# Fitting a minibinder to a Neptunomonas cyclic diguanosine monophosphate-binding protein

The surface this binder covers is formed by helices of the target and the strands and loops beside them, mixing hydrophobic side chains with charged ones. The target is a cyclic diguanosine monophosphate-binding protein from Neptunomonas, possibly just one domain of it.

Target sequence: MDNPTLAQQNRRRFTRINFDAQCTLSSAENEWKVTLIDICLKGALIESHHDIVLSVSDQVALKIMLEGSDIVITMPARINHQLKHRFGFQAMSMELDDISHLRRLVELNLGDSVLLERELVQLYNT

Starting binder, 78 residues: PNKYEKAIELVKEGDEEKFKKLLKEFSSDEILDAFILAALNGFEDGLEERVIEFFVNFAKENGNKELLKAIALYMNSQ

The two are predicted to dock like this:
């Protein structure tokens, strides 16, 4: 039974992902280690205390490296919002292998979500 | 153009009948990946609603529950 430290517990309270991963944000000239807060099929939310300055015209990529695995997901992206130390990214077109890995990862994050079942019911009724 | 690009073009053109015929040649995993690819392109091009409509109609018509799950997963990405 693991008893994480208070700092580790605080990190888990601020993230919505339920897996361990290393995440880097890269631009044409820079690379930063960042914390992955949330991920979905449309994009990702990260947190970083680096002084990151980006515009919507900047071509960037998020590399998500799953701990305990050889799987690396590369998400080409552009910034769509920033609030304090959190940066929201919209995914751009991805390679097929990355799409397949991302789809499986996001499915793991949702598990048996009641919200997913509600979306399914709405789709059946459209 | 590859088959994924063809599917996206048919959505852009609004040709649902050719779209359905093309997707019947895809495997299950190819259909799921095609949806995500088309949704990302459609989101960027303002065609997201049409992409979802075409794939939902195909999924319902063919009883494809895995595709409906993928669409629901995409829509729950807020």
């Amino acid at each position: 039974m693991d008893n994480p430290t208070l700092a580790q517990q605080n990190r888990r309270r601020f993230t919505r992902i339920n897996f361990d991963a290393q995440c880097t944000l890269s631009s044409a000239e820079n690379e930063w280690k960042v914390t992955l807060i949330d991920i979905c099929l449309k994009g990702a939310l990260i947190e970083s205390h680096h002084d990151i300055v980006l515009s919507v015209s900047d071509q960037v990529a998020l590399k998500i490296m799953l701990e305990g695995s050889d799987i690396v997901i590369t998400m080409p992206a552009r910034i769509n919002h920033q609030l304090k130390h959190r940066f929201g990214f919209q995914a751009m077109s991805m390679e097929l292998d990355d799409i397949s890995h991302l789809r499986r990862l996001v499915e793991l994050n949702l598990g048996d979500s009641v919200l997913l079942e509600r979306e399914l019911v709405q789709l059946y009724n459209t | 153009p590859n088959k994924y690009e063809k599917a996206i073009e048919l959505v852009k053109e609004g040709d649902e009948e050719k779209f359905k015929k093309l997707l019947k040649e895809f495997s299950s995993d190819e259909i799921l990946d095609a949806f995500i690819l088309a949704a990302l392109n459609g989101f960027e091009d303002g065609l997201e609603e049409r992409v979802i409509e075409f794939f939902v109609n195909f999924a319902k018509e063919n009883g494809n529950k895995e595709l409906l799950k993928a669409i629901a997963l995409y829509m729950n990405s807020q």

The binder's third helix lies against target Ile99 and Arg103, its fourth reaches Lys42 and Tyr124, and its fifth runs past Leu41, Leu116 and Leu123. All structures and binding outcomes here are computed, not measured in a laboratory.

Each candidate is built from, and compared with, the best design so far, called the template. Substitutions always refer to the binder.

## Candidate 1: Leu40Trp, Lys65Pro

Problem: How would this pair change engagement with the target?

Solution: Predicted engagement weakens greatly. In the template, binder Leu40 rests on target Ala91 and Met94, while Lys65 grazes target Tyr124. The candidate has no reliable bound position. Tryptophan may be too bulky, or proline may disturb the fifth helix.

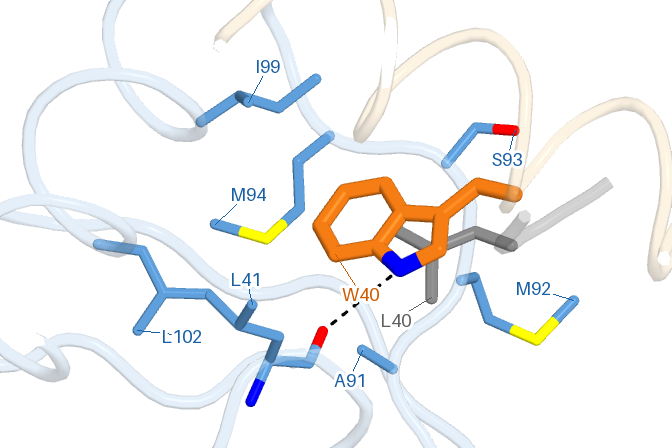
Leu40Trp near target Ala91, Met94 and Ile99, with the old side chain gray, the new one orange and target residues blue. In every panel, a dashed line is a polar contact in that particular model; some don't hold up in repeat predictions, and the text doesn't count them.

## Candidate 2: Asp33Leu, Lys60Thr, Ala72Asn, Met75Trp

Problem: Is binding worse or better with these substitutions?

Solution: Much worse in the prediction, with no settled pose. Leucine cannot reproduce binder Asp33's salt bridge to target Arg103, and threonine is probably too short for Lys60's hydrogen bonds to the target backbone. The other substitutions enlarge side chains facing target Leu120 and Leu123.

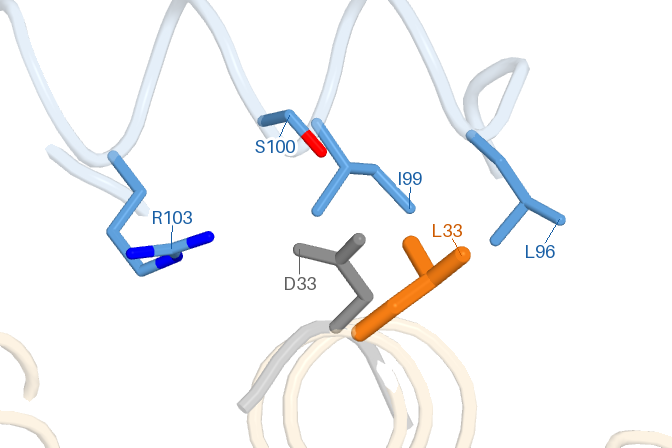
Asp33Leu, overlaid on the template's pose, beside target Ser100 and Arg103.

## Candidate 3: Tyr4Arg, Lys60Gln, Ala72Glu, Leu73His

Problem: What is the binding outcome of this set?

Solution: A large predicted reduction, leaving the binder's placement uncertain. Glutamate puts a negative charge by target Glu119, while histidine brings polarity to target Val106, Leu110 and Leu116. Either could be costly, as could altering the contacts with target Leu96 and Tyr124.

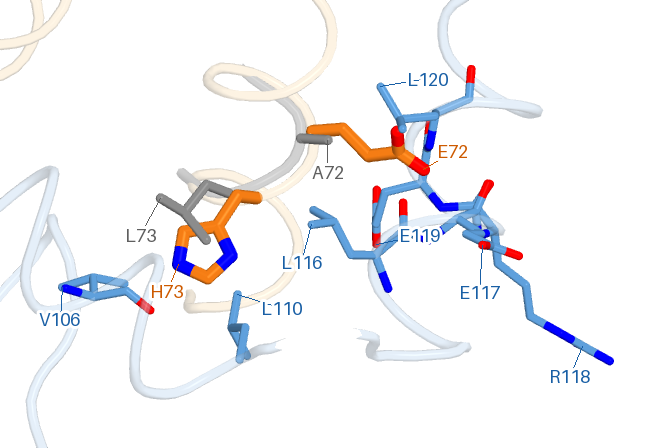
Leu73His and Ala72Glu, overlaid on the template's pose, near target Leu110, Leu116 and Glu119.

## Candidate 4: Ala70Ile, Tyr74Trp

Problem: If these substitutions were made, would binding suffer?

Solution: No, predicted binding improves, and this becomes the template. Binder Ala70 only brushes target Leu41, whereas isoleucine lies against target Arg103 and Glu107, whose carbon stems can accept hydrophobic packing. Binder Trp74 keeps tyrosine's partners, target Leu41 and Lys42. The added packing apparently outweighs lost hydrogen bonds to target Ser100 and the Leu41 backbone.

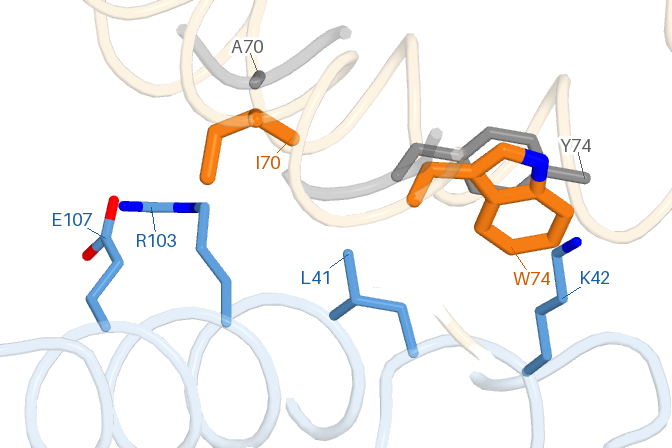
Tyr74Trp and Ala70Ile with target Leu41, Lys42, Arg103 and Glu107.

## Candidate 5: Ile71Phe, Asn76Tyr

Problem: Can you tell whether this pair damages the interface?

Solution: Yes, binding is expected to suffer. Binder Phe71 still meets target Leu123, but Tyr76 trades target Leu116 and Glu119 for Phe14. Binder Met75 also loses target Leu123, suggesting that the larger rings unsettle the fifth helix.

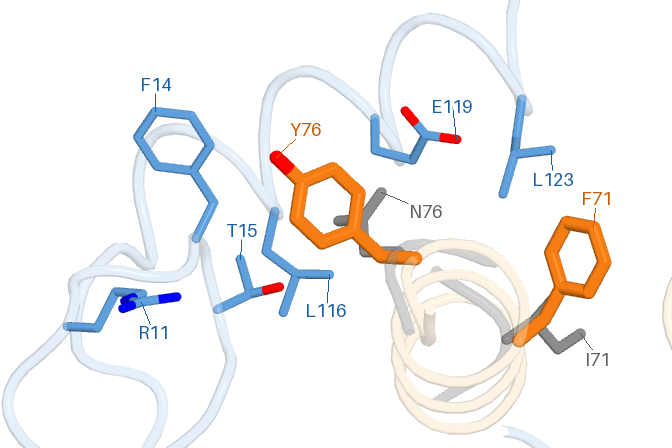
Asn76Tyr and Ile71Phe near target Phe14, Glu119 and Leu123.

## Candidate 6: Asp33Asn, Glu48Tyr, Lys60Met, Asn76Asp

Problem: Do these substitutions reduce the binder's hold?

Solution: Yes, the modelled hold is much reduced. Salt bridges to target Arg103 and Lys42 disappear, although binder Asn33 still hydrogen-bonds to Arg103. Methionine loses Lys60's backbone bonds, and binder Asp76 sits near the similarly charged target Glu119. The cost is plausibly shared.

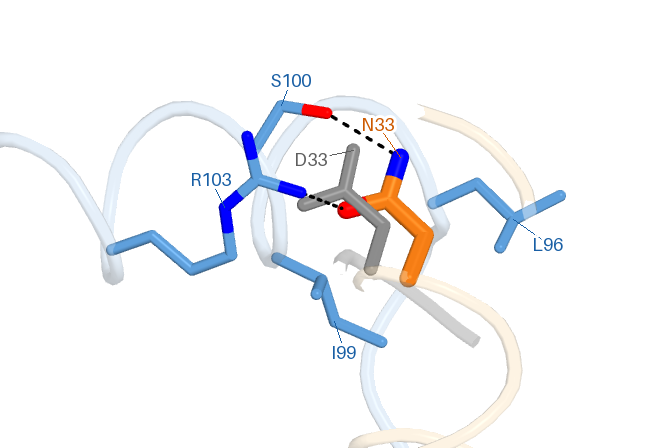
Asp33Asn beside target Ile99, Ser100 and Arg103.

## Candidate 7: Trp74Tyr, Gln78Asn

Problem: How would this pair change engagement?

Solution: Predicted engagement is about the same, so the template stays. Either ring at binder position 74 covers target Leu41 and Lys42, and either terminal amide merely skims target Cys40. This suggests that Ala70Ile supplies most of candidate 4's gain.

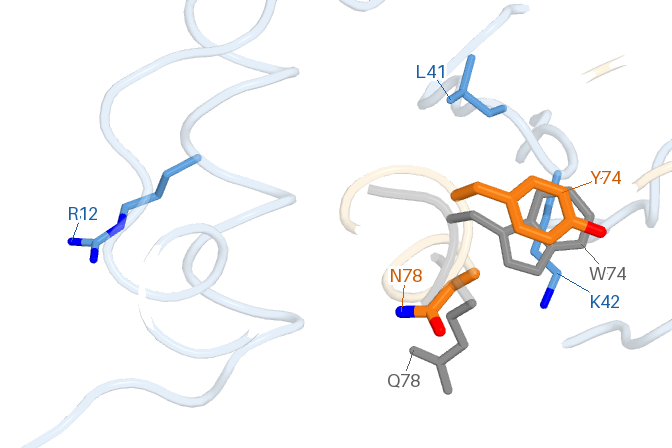
Gln78Asn and Trp74Tyr near target Arg12, Leu41 and Lys42.

## Candidate 8: Leu68Val, Ala72Val, Trp74Lys, Met75Lys

Problem: Does this set make binding worse or better?

Solution: Far worse, by prediction, and no dependable pose emerges. Lysines replace a ring beside positively charged target Lys42 and a methionine against target Leu123, both plausible penalties. Valine may also fall short of target Tyr124 at binder position 68, or crowd target Leu120 at 72.

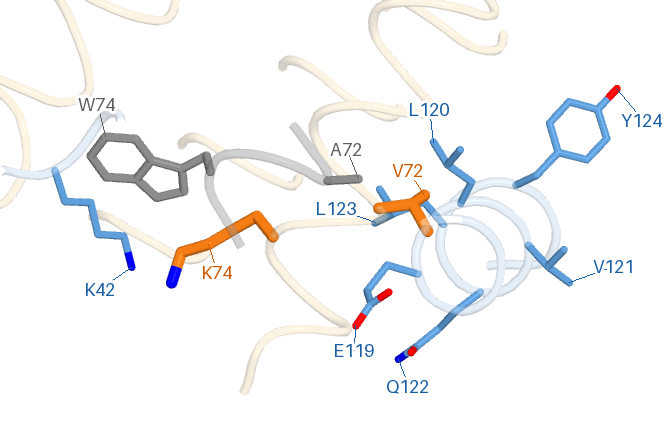
Trp74Lys and Ala72Val, overlaid on the template's pose, near target Lys42, Glu119 and Leu120.

## Candidate 9: Leu37Tyr, Asn41Ala, Leu73Ile, Asn76Leu

Problem: What binding outcome follows from these substitutions?

Solution: A predicted improvement, and all four enter the template. Binder Tyr37 keeps target Ile99 and adds Leu96. Binder Ile73 retains target Leu110 while exchanging Val106 and Leu116 for Phe14 and Leu41. Binder Leu76 adds target Phe14 and Leu115 to asparagine's partners, Leu116 and Glu119. Alanine gives up only a faint touch on target Ser93. Broader hydrophobic coverage probably explains the gain, though no substitution is isolated.

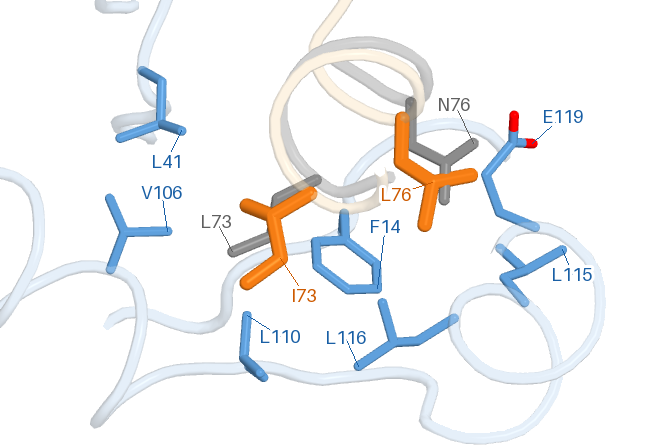
Leu73Ile and Asn76Leu among target Phe14, Leu41, Leu110, Leu115 and Leu116.

## Candidate 10: Asp29Asn, Leu32Phe, Leu76Arg, Ser77Arg

Problem: Would binding suffer if this set were introduced?

Solution: Yes, predicted binding suffers badly, and the pose becomes uncertain. One arginine replaces the leucine against target Phe14 and Leu115; the other brings bulk and like charge toward target Lys42. Both look unfavorable, but the substitutions beside target Arg103 may contribute.

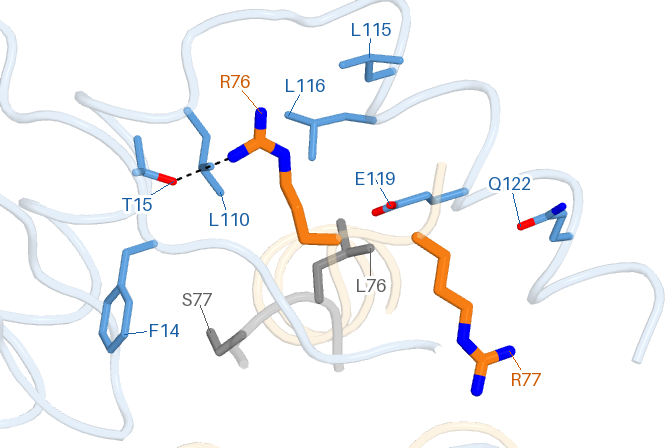
Leu76Arg and Ser77Arg near target Phe14, Leu115 and Glu119.

## Candidate 11: Tyr4Asn, Ile36Met, Tyr37Phe, Leu40Val

Problem: Is the interface damaged by these substitutions?

Solution: Yes, a large loss is predicted, with no trustworthy placement. All four original side chains touch target Leu96 or Ile99. Three replacements are hydrophobic, so shape may matter here, although the polar asparagine could also be responsible.

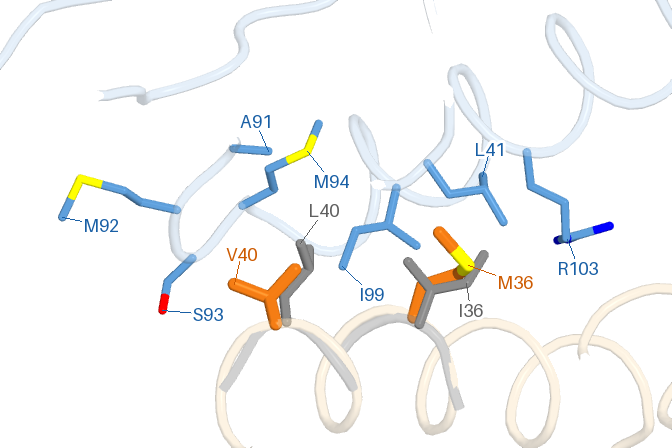
Leu40Val and Ile36Met, overlaid on the template's pose, near target Ala91, Met94 and Ile99.

## Candidate 12: Tyr4Phe, Phe43Asn

Problem: Does this pair loosen the binder's hold?

Solution: No, the computed hold is essentially unaffected, and the template is kept. Binder Phe4 meets target Leu96 without tyrosine's hydroxyl. Binder Asn43 loses target Lys42 and scarcely reaches Gln90, so the ring there seems dispensable.

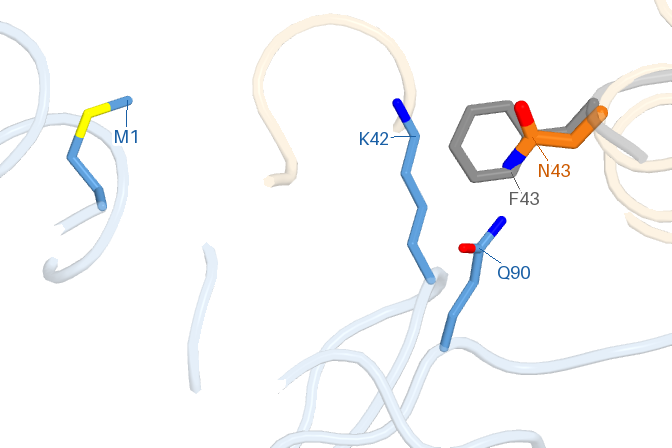
Phe43Asn near target Lys42 and Gln90.

## Candidate 13: Tyr37Gln, Glu48Asp, Lys60Leu, Leu68Tyr

Problem: How would engagement respond to this set?

Solution: It weakens sharply in the model, which finds no convincing pose. Glutamine removes the ring over target Leu96 and Ile99, and the shorter aspartate may miss target Lys42. Around target Tyr124, leucine cannot make lysine's hydrogen bonds and tyrosine adds bulk.

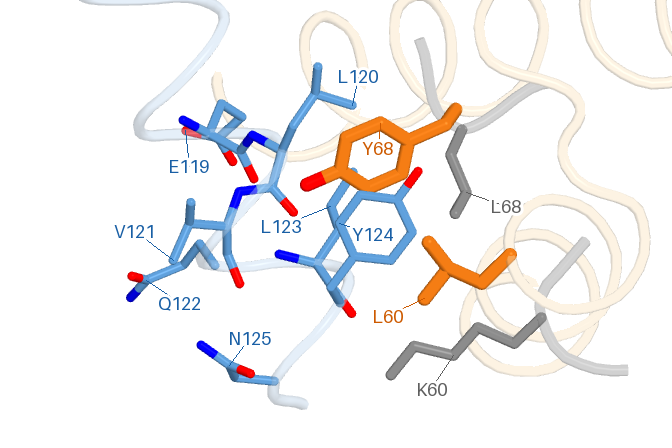
Lys60Leu and Leu68Tyr, overlaid on the template's pose, beside target Leu123 and Tyr124.

## Candidate 14: Leu68Arg, Ile70Ala

Problem: Is binding worse or better with this pair?

Solution: Predicted binding is much worse. Binder Arg68 still rests on target Tyr124, but Ala70 loses target Arg103 and Glu107, and binder Ile36 slips from target Leu41 and Arg103. This supports a role for Ile70 without clearing the arginine.

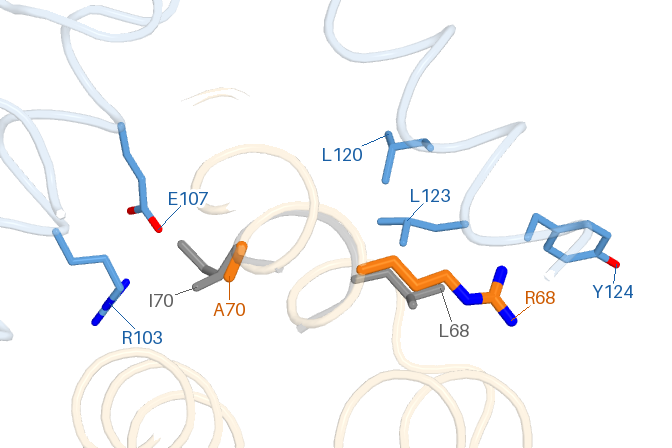
Leu68Arg and Ile70Ala near target Tyr124, Arg103 and Glu107.

## Candidate 15: Asp33Thr, Ile36Val, Lys60Phe, Trp74Tyr

Problem: What is the outcome for binding here?

Solution: A predicted reduction. Binder Thr33 keeps a hydrogen bond to target Ser100 but loses the Arg103 salt bridge, which binder Asp29 takes over. The smaller Val36 retains only target Ile99, and Phe60 touches target Tyr124 without backbone bonds. Given candidate 7, Trp74Tyr is the least likely cause.

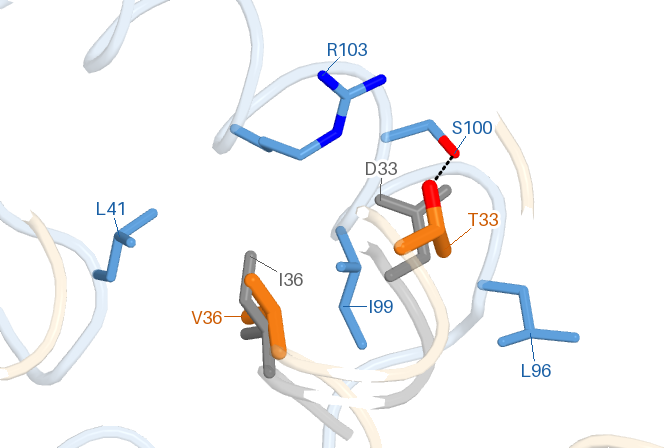
Asp33Thr and Ile36Val near target Leu41, Ile99, Ser100 and Arg103.

## Candidate 16: Ile36Lys, Ile70Tyr

Problem: If both substitutions were made, would binding suffer?

Solution: Yes, severely in the prediction, leaving the pose unresolved. Both binder isoleucines lie against target Arg103. Lysine would bring like charge there and suit neighboring target Leu41 and Ile99 poorly, while tyrosine may be too large.

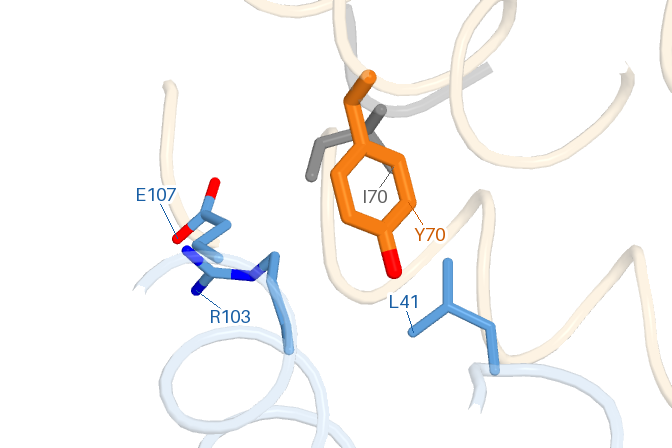
Ile70Tyr, overlaid on the template's pose, near target Leu41, Arg103 and Glu107.

## Candidate 17: Leu40Ser, Phe43Trp, Leu68Phe, Leu76Ala

Problem: Can you say whether this set harms the interface?

Solution: Yes, modelled binding declines. Both new rings keep their target partners. Binder Ser40, however, loses target Ala91, Met94 and Ile99, and Ala76 loses target Leu115 and Leu116. Shrinking those leucines is the likelier cause.

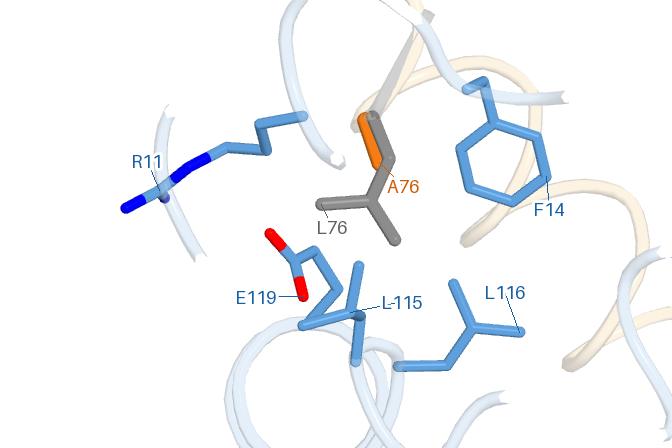
Leu76Ala near target Phe14, Leu115, Leu116 and Glu119.

## The resulting design

Candidate 9 is the best overall, carrying Leu37Tyr, Asn41Ala, Ala70Ile, Leu73Ile, Tyr74Trp and Asn76Leu. Its predicted binding is far better than the starting binder's, and its interface is modelled with confidence.

Final binder: PNKYEKAIELVKEGDEEKFKKLLKEFSSDEILDAFIYAALAGFEDGLEERVIEFFVNFAKENGNKELLKIIAIWMLSQ

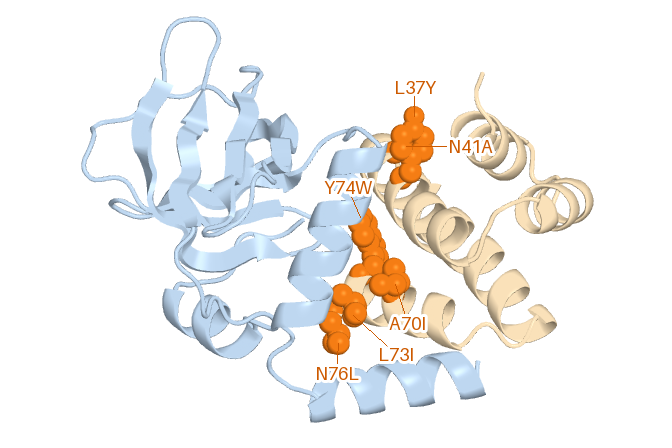
The final complex, with the target pale blue, the binder pale orange and side chains that differ from the start as orange spheres.

## What this target wants

Because substitutions come in groups, preferences at single positions are inferences. The predictions favor medium-sized hydrophobic side chains on two patches: binder Ile36 and Leu40, joined by Tyr37, around target Ile99, and binder Ile73 and Leu76 around target Phe14. Between them, binder Ile70 covers target Arg103 and Glu107. Binder position 74 accepts tyrosine or tryptophan against target Leu41 and Lys42, while position 72 appears best left small.

The predictions also favor keeping the polar anchors: binder Asp33 with target Arg103, binder Glu48 with target Lys42, and binder Lys60 with the target backbone at Leu123, Tyr124 and Thr126. Binder positions 43 and 78 look more forgiving. The changes to avoid, on this computed evidence, are charges on the hydrophobic patches, like charges beside target Lys42, Arg103 or Glu119, and marked shrinking or enlargement at binder positions 40, 70 and 76.